Student: A lysine near the end of the target chain sits among a tryptophan and aspartates from the binder. What holds the rest of this site together? The target is 2,3,4,5-tetrahydropyridine-2,6-dicarboxylate N-acetyltransferase, and the design is a 74-residue minibinder.

Target sequence: MAQERFSNWQPPVFDERGMTKWMWMCQHRQNLKLGPLCDIGAFTYINAKEGVEIGERAQIGSHCSIYSVSTIDEKKGRVVIGKNARVGSHSVIMPGVSIGENAVVGAMSFVNADIPAGSVAVGCPARVIKKN

Starting binder: RSELERKIEALAEDPNLYFLYDRGSAVDKLLSDAWAEDKDKEVEAVALKIIASDRFDERSKRIARTYLEVIRNQ

A model of the two together, with the target as the first chain:
């Protein structure tokens, strides 16, 4: 979404499969909380079974996976992506992770630990590399 | 007492002091602001106090531990 939106931002509309018109999807969408003006890229998958919050003006790239549950390692926990946080395309956010306000996660990152507000993290596993 | 320490003590006394933030997010913001000002020693000292305090929840303590790890590994 390259254009500035009107001040009356509206929540996304989901079809019966949990897909939006912008081609991202959410399972258990009743547990998804979105702040105004957040931007989620195409082909991103959100599993909100244990809760997912995405803050105002947060930007999530395309092809991300945001998991509040992981059956392979039996982890579960609410995911919080803070106000103005940016998550690069092709990144994976694991259960229970908090990504702080104004934090930046580089593309293709595997995030299995909290990312402090105002930091930049990259890699697999993601590590903080600098202040933003 | 540092400015950061005063702010964290005030938050411990009134968890809703930053009413647009939950307690953990308020902790994160306060530590981040001080960290951005290169006050690493203050951030480390206050993070240790948060971890040791029974006035903060587990999310706040986890956030404080993250700051310790980042500072000690930089």
């Amino acid at each position: 979404m390259a254009q500035e939106r009107f001040s009356n931002w509206q929540p996304p509309v989901f079809d019966e499969r949990g897909m939006t018109k912008w081609m991202w999807m959410c399972q258990h969408r009743q547990n998804l909380k979105l702040g105004p003006l957040c931007d989620i890229g195409a082909f991103t998958y959100i599993n909100a079974k244990e809760g997912v919050e995405i803050g105002e003006r947060a930007q999530i790239g395309s092809h991300c996976s945001i998991y509040s549950v992981s059956t392979i390692d039996e982890k579960k926990g609410r995911v919080v992506i803070g106000k103005n946080a940016r998550v690069g395309s092709h990144s994976v956010i694991m259960p229970g992770v908090s990504i702080g306000e104004n934090a930046v996660v580089g593309a293709m990152s595997f995030v299995n630990a909290d990312i402090p507000a105002g930091s930049v993290a990259v890699g697999c596993p993601a590590r903080v590399i600098k202040k933003n | 007492r540092s400015e950061l320490e005063r702010k964290i003590e005030a938050l411990a006394e009134d968890p809703n002091l930053y009413f647009l933030y939950d307690r953990g997010s308020a902790v994160d913001k306060l530590l981040s602001d001080a960290w951005a000002e290169d006050k690493d020693k203050e951030v480390e000292a206050v993070a240790l106090k948060i971890i040791a305090s029974d006035r903060f929840d587990e999310r706040s303590k986890r956030i404080a531990r993250t700051y310790l790890e980042v500072i000690r590994n930089q």

Tutor: Every structure and outcome here is computed, from comparisons of predicted interfaces, and none is measured. That lysine is target K131, which forms salt bridges with binder D38 and D40 and lies against binder W35. The binder's helices 2 and 4 also meet a target loop running through D114, P116 and A117. Each trial is compared with the parent, the best design so far.

Student: What do R23Q and D28N do, both in binder helix 2?

Tutor: The calculation strongly disfavors them, and no reliable binding pose remains. Binder D28 hydrogen-bonds to the backbone of target A117 in the parent, while R23 has no lasting contact. Neutral asparagine may accept that bond less well than aspartate, but either mutation could be responsible.

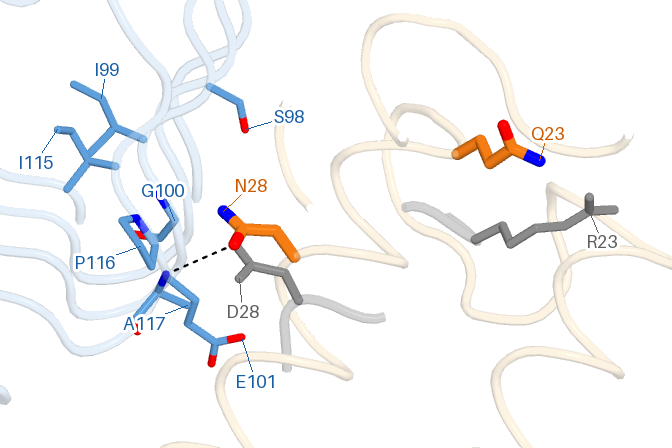
Binder D28N and R23Q with target residues including E101, P116 and A117, with old side chains gray, new ones orange and the target's residues blue. In every panel, a dashed line is a polar contact in that particular model; only those that persist from model to model count as bonds in the text.

Student: How about D40A in helix 3 with R59A in helix 4?

Tutor: This pair is heavily disfavored, leaving the binder's placement uncertain. R59A removes a positive charge near target R78, which might ease repulsion, but D40A removes a salt bridge to target K131. The trial cannot separate those effects.

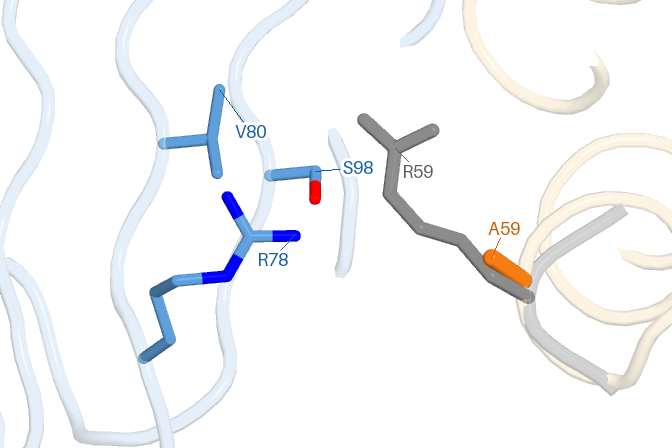
Binder R59A, laid onto the parent's pose, near target R78, V80 and S98.

Student: What happens with I63L and Y67H, both in helix 4?

Tutor: They are strongly favored by the calculation, and this variant becomes the parent. Binder L63 rests against target D114, where I63 has no steady contact, perhaps because leucine branches farther from the backbone. The smaller H67 ring keeps the tyrosine's contact with target P116. Elsewhere, binder K29 gains a salt bridge to target E101, and binder D28 now meets P116. The credit belongs to the pair.

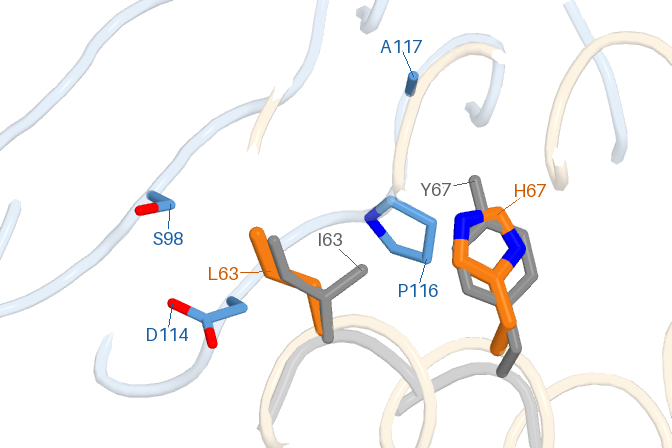
Binder I63L and Y67H with target S98, D114, P116 and A117.

Student: And V70A with I71V, farther along that helix?

Tutor: The calculation disfavors them by a wide margin and finds no dependable pose. Binder V70 covers target P116 and V128 in the parent, whereas I71 has no regular partner on the target. Both mutations remove nonpolar bulk, which could uncover that hydrophobic patch or loosen the binder's own packing.

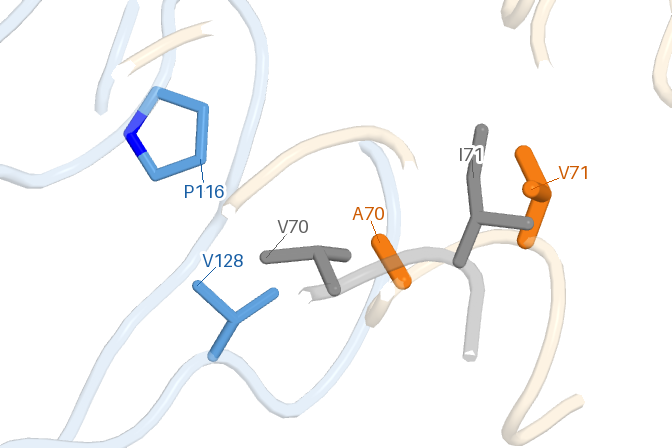
Binder V70A and I71V with target P116 and V128.

Student: What about S32Y in helix 2 and T66H in helix 4?

Tutor: They are sharply disfavored, with no trustworthy arrangement of the complex. In the parent, binder S32 hydrogen-bonds to the backbone of target A117, and binder T66 lies against target D114 and P116. Rigid rings may be hard to fit so close to this loop.

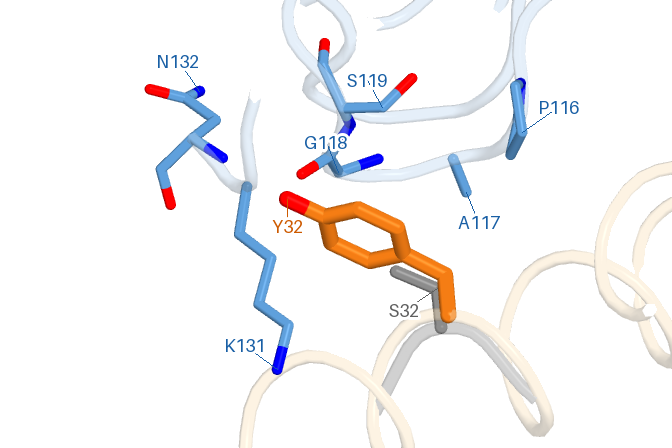
Binder S32Y, laid onto the parent's pose, near target A117, G118, S119 and K131.

Student: How does R62A in helix 4 fare with Q74Y at the binder's tip?

Tutor: The variant is strongly disfavored and cannot be placed with confidence. Alanine can supply neither binder R62's salt bridge to target D114 nor its hydrogen bond to target S98. Binder Q74 only grazes target K131, though a tyrosine there may contribute too.

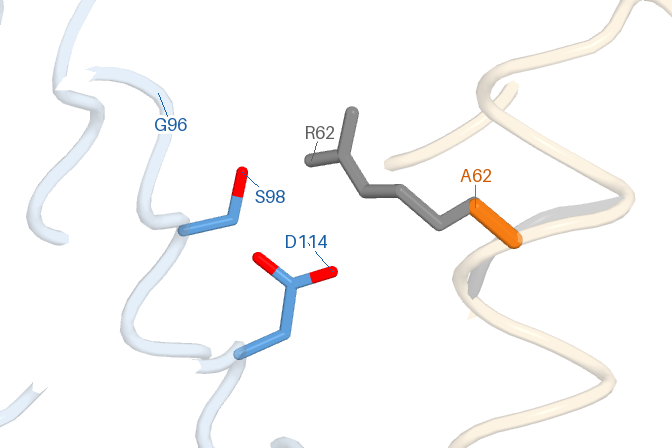
Binder R62A, laid onto the parent's pose, with target G96, S98 and D114.

Student: Suppose the mutations are R62F and, in a binder loop, D38N?

Tutor: That is also heavily disfavored, and the pose is unresolved. Each mutation removes a charge used in the parent, where binder D38 pairs with target K131 and binder R62 with target D114. Phenylalanine offers bulk but none of arginine's polar chemistry.

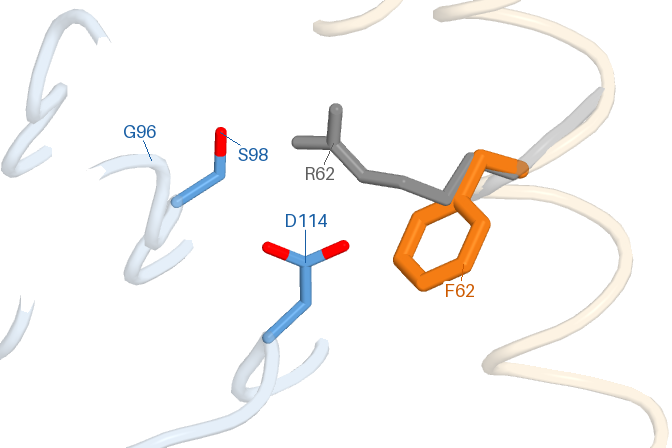
Binder R62F, laid onto the parent's pose, with target G96, S98 and D114.

Student: What does D28N do alongside Q74R?

Tutor: The calculation strongly disfavors the pair and settles on no pose. Binder D28 sits against target P116 and A117, bonded to the latter's backbone. Another loss with D28N suggests that the carboxylate matters, although binder R74 could also be repelled by target K131.

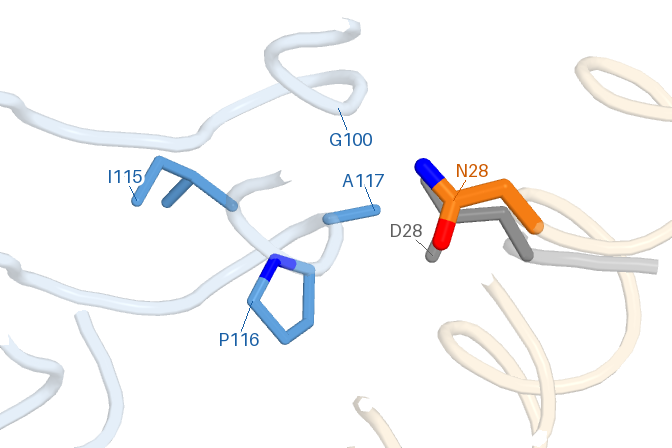
Binder D28N with target G100, I115, P116 and A117.

Student: And S32Y with D38E?

Tutor: They are disfavored by a large margin, with no clear docking. Tyrosine again replaces a small side chain next to target A117 and may crowd it. Glutamate keeps binder D38's charge, but its extra length may not suit the salt bridge to target K131.

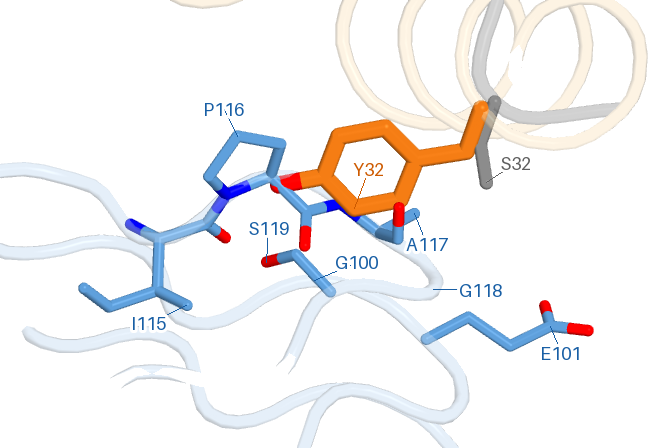
Binder S32Y, laid onto the parent's pose, near target E101, P116, A117 and G118.

Student: What comes of A36W in helix 2 with L63K?

Tutor: This trial is sharply disfavored and yields no credible pose. Binder A36 just brushes target K131, so tryptophan might lack room. Lysine looks like a partner for target D114, yet any attraction fails to rescue this variant, which gives up binder L63's packing there.

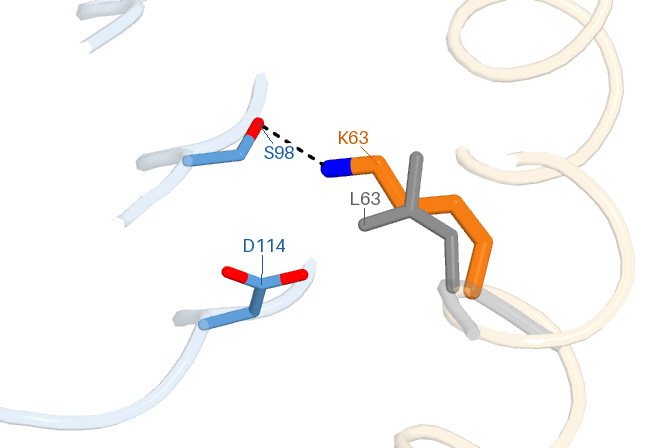
Binder L63K with target S98 and D114.

Student: How about R23Q with the loop mutation K39L?

Tutor: The calculation disfavors them strongly. Neither position holds a steady target contact before or after, but binder Y21 loses its hydrogen bond and packing with target E101. The effect may be indirect, as contacts at the mutated positions do not explain it. It also cautions against blaming D28N alone in the first trial.

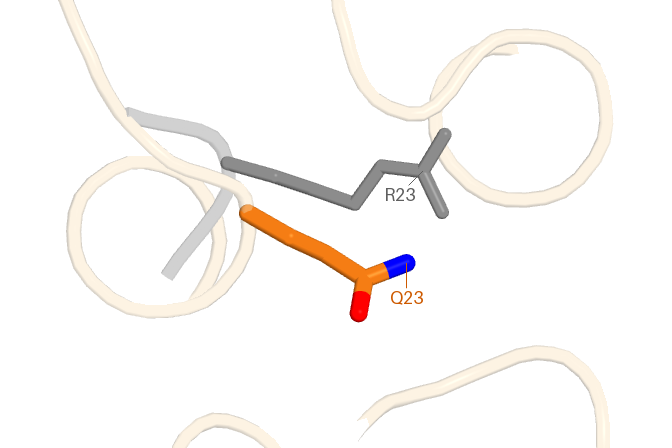
Binder R23Q, with no target residue close enough to be drawn.

Student: What about E13D in helix 1 with S32G?

Tutor: The calculation is about indifferent, so the parent stays. Binder position 13 has no steady target contact either way. Glycine gives up serine's hydrogen bond and only skims target A117, while binder Y21 and D28 lose packing on target E101 and P116, respectively. The serine's bond therefore seems dispensable.

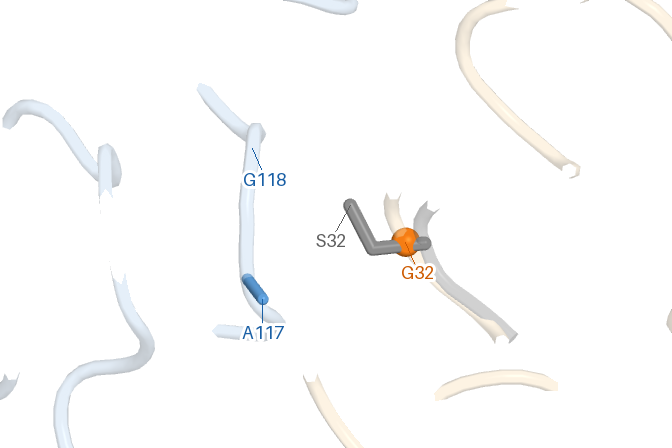
Binder S32G with target A117 and G118.

Student: And D28N together with S32Q?

Tutor: That combination is heavily disfavored, and the binder has no assured position. Both parent residues hydrogen-bond to the backbone of target A117. Losing the charge at one and lengthening the other may spoil the close approach of helix 2.

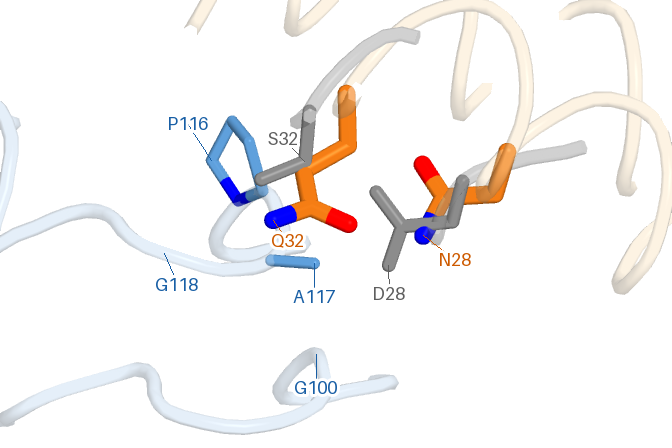
Binder D28N and S32Q with target G100, P116, A117 and G118.

Student: What do R62E and L63N do?

Tutor: They are strongly disfavored, without a reliable pose. Both binder positions face target D114 in the parent. Glutamate would turn a salt bridge into likely repulsion, and asparagine replaces leucine's nonpolar packing surface with a polar amide.

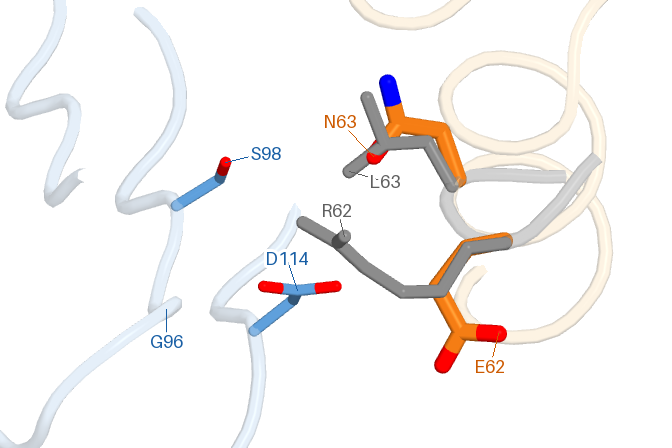
Binder R62E and L63N, laid onto the parent's pose, with target G96, S98 and D114.

Student: How do D28I and W35H fare in helix 2?

Tutor: The calculation sharply disfavors them and leaves the docking in doubt. Isoleucine's side chain cannot hydrogen-bond to target A117. Binder W35 lies across target S119 and K131, with a backbone hydrogen bond to the latter, and histidine would probably cover less of that surface.

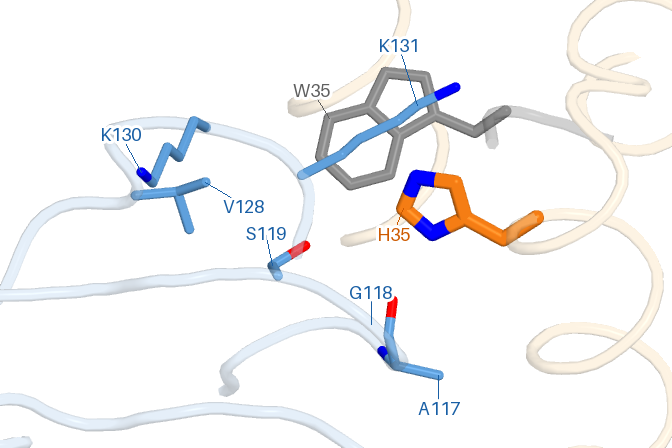
Binder W35H near target S119, V128, K130 and K131.

Student: What about D28G with L63F?

Tutor: These too are disfavored by a wide margin, and no convincing pose emerges. Glycine removes the side chain that meets target P116 and A117, while phenylalanine may be too large for leucine's place beside target D114.

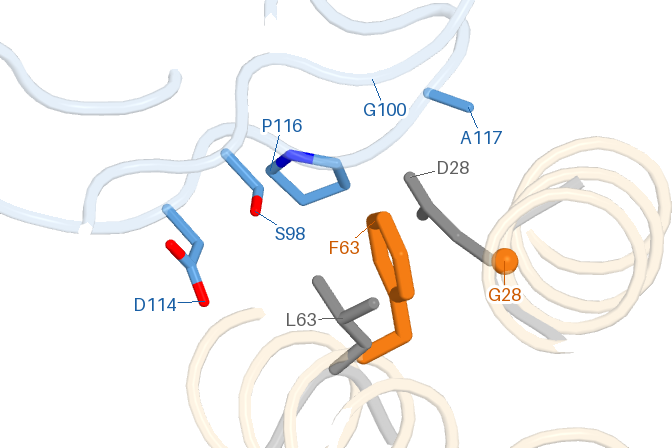
Binder D28G and L63F with target S98, D114, P116 and A117.

Student: What happens when S32G comes with the loop mutation L20D?

Tutor: The calculation strongly favors the pair, and both pass into the new parent. Binder D20 forms a salt bridge with target K83, where leucine has no lasting contact, and binder Y21 now leans on K83 too. G32 again trades serine's hydrogen bond for a light touch on target A117. Since S32G with E13D changes little, the new charge pair is a plausible reason, though L20D is never tried alone.

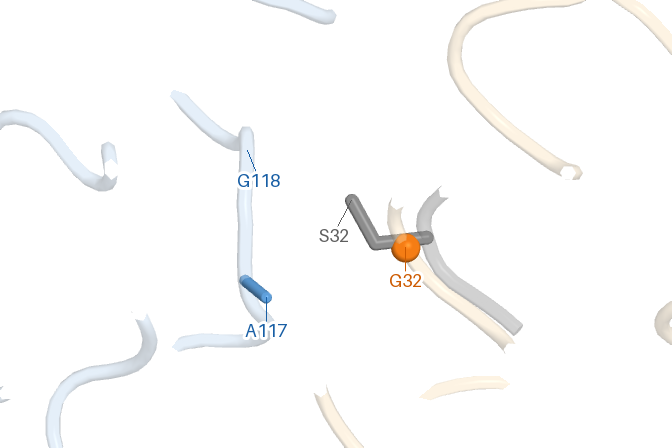
Binder S32G with target A117 and G118.

Student: And S25L in helix 2 with D40Q?

Tutor: They are heavily disfavored. Binder L25 packs against target V80, which serine hardly reaches, binder D22 gains a salt bridge to target R78, and binder D20 adds packing on target K83. However, Q40 loses the aspartate's salt bridge to target K131. That loss may outweigh the gains, which would fit the earlier trial containing D40A.

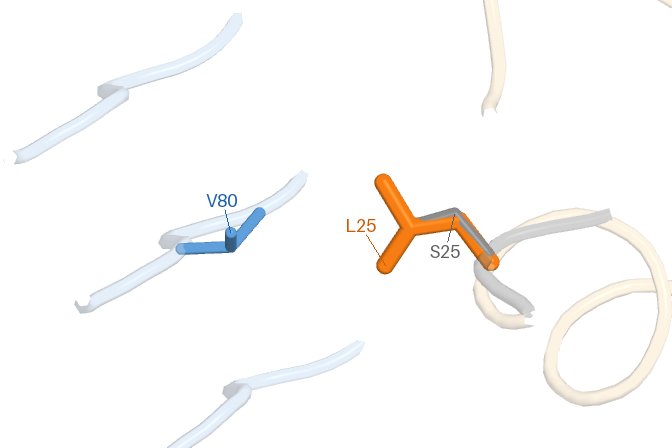
Binder S25L with target V80.

Student: What about F19P in a binder loop with T66R?

Tutor: This pair is favored by the calculation and is carried forward. Binder R66 keeps threonine's packing on target D114 and P116 and adds a hydrogen bond to the D114 backbone. A flexible arginine may fit where the histidine tried earlier does not. Position 19 has no steady target contact before or after, but proline could stiffen its loop, so either mutation may help.

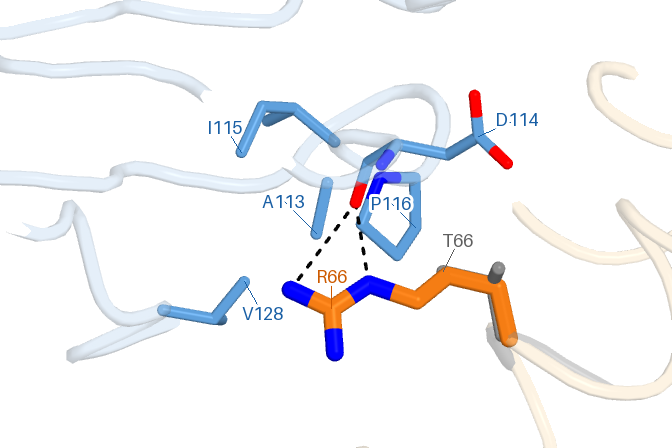
Binder T66R with target A113, D114, I115, P116 and V128.

Student: Which design ranks best overall?

Tutor: That last variant, which the calculation strongly favors over the start and models with a confident interface. It carries F19P, L20D, S32G, I63L, T66R and Y67H.

Its sequence: RSELERKIEALAEDPNLYPDYDRGSAVDKLLGDAWAEDKDKEVEAVALKIIASDRFDERSKRLARRHLEVIRNQ

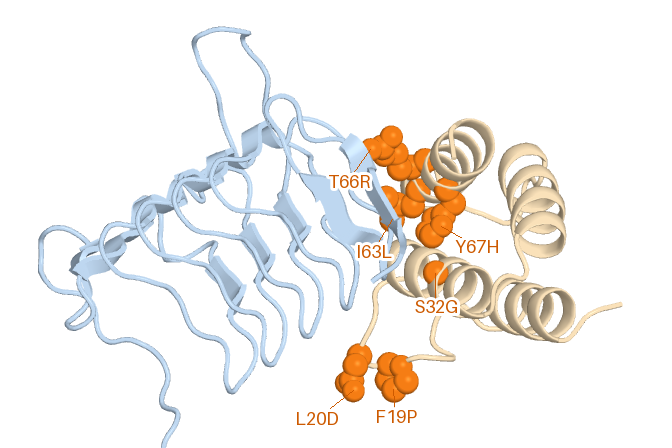
The whole final complex, with the target pale blue, the binder pale orange and side chains that differ from the start as orange spheres.

Student: So what does this target want from a binder?

Tutor: The predictions favor matched charges around a small nonpolar patch. Binder D38 and D40 face target K131, with the broad ring of binder W35 alongside. Binder D20 pairs with target K83, and binder Y21 and K29 engage target E101. Around target D114, the favored binder has arginines at 62 and 66 and leucine at 63, while its H67 and V70 cover target P116, with V70 reaching target V128. Beside target A117, it has aspartate at 28 and a small residue, serine or glycine, at 32.

The predictions disfavor variants that remove the binder's acids at 28, 38 or 40, replace R62, enlarge position 32, shrink W35 or V70, or put a polar or aromatic residue at 63. Because the mutations come in pairs, each of these preferences is an inference. Extra contacts do not ensure better predicted binding, and positions without target contacts are not automatically safe to change.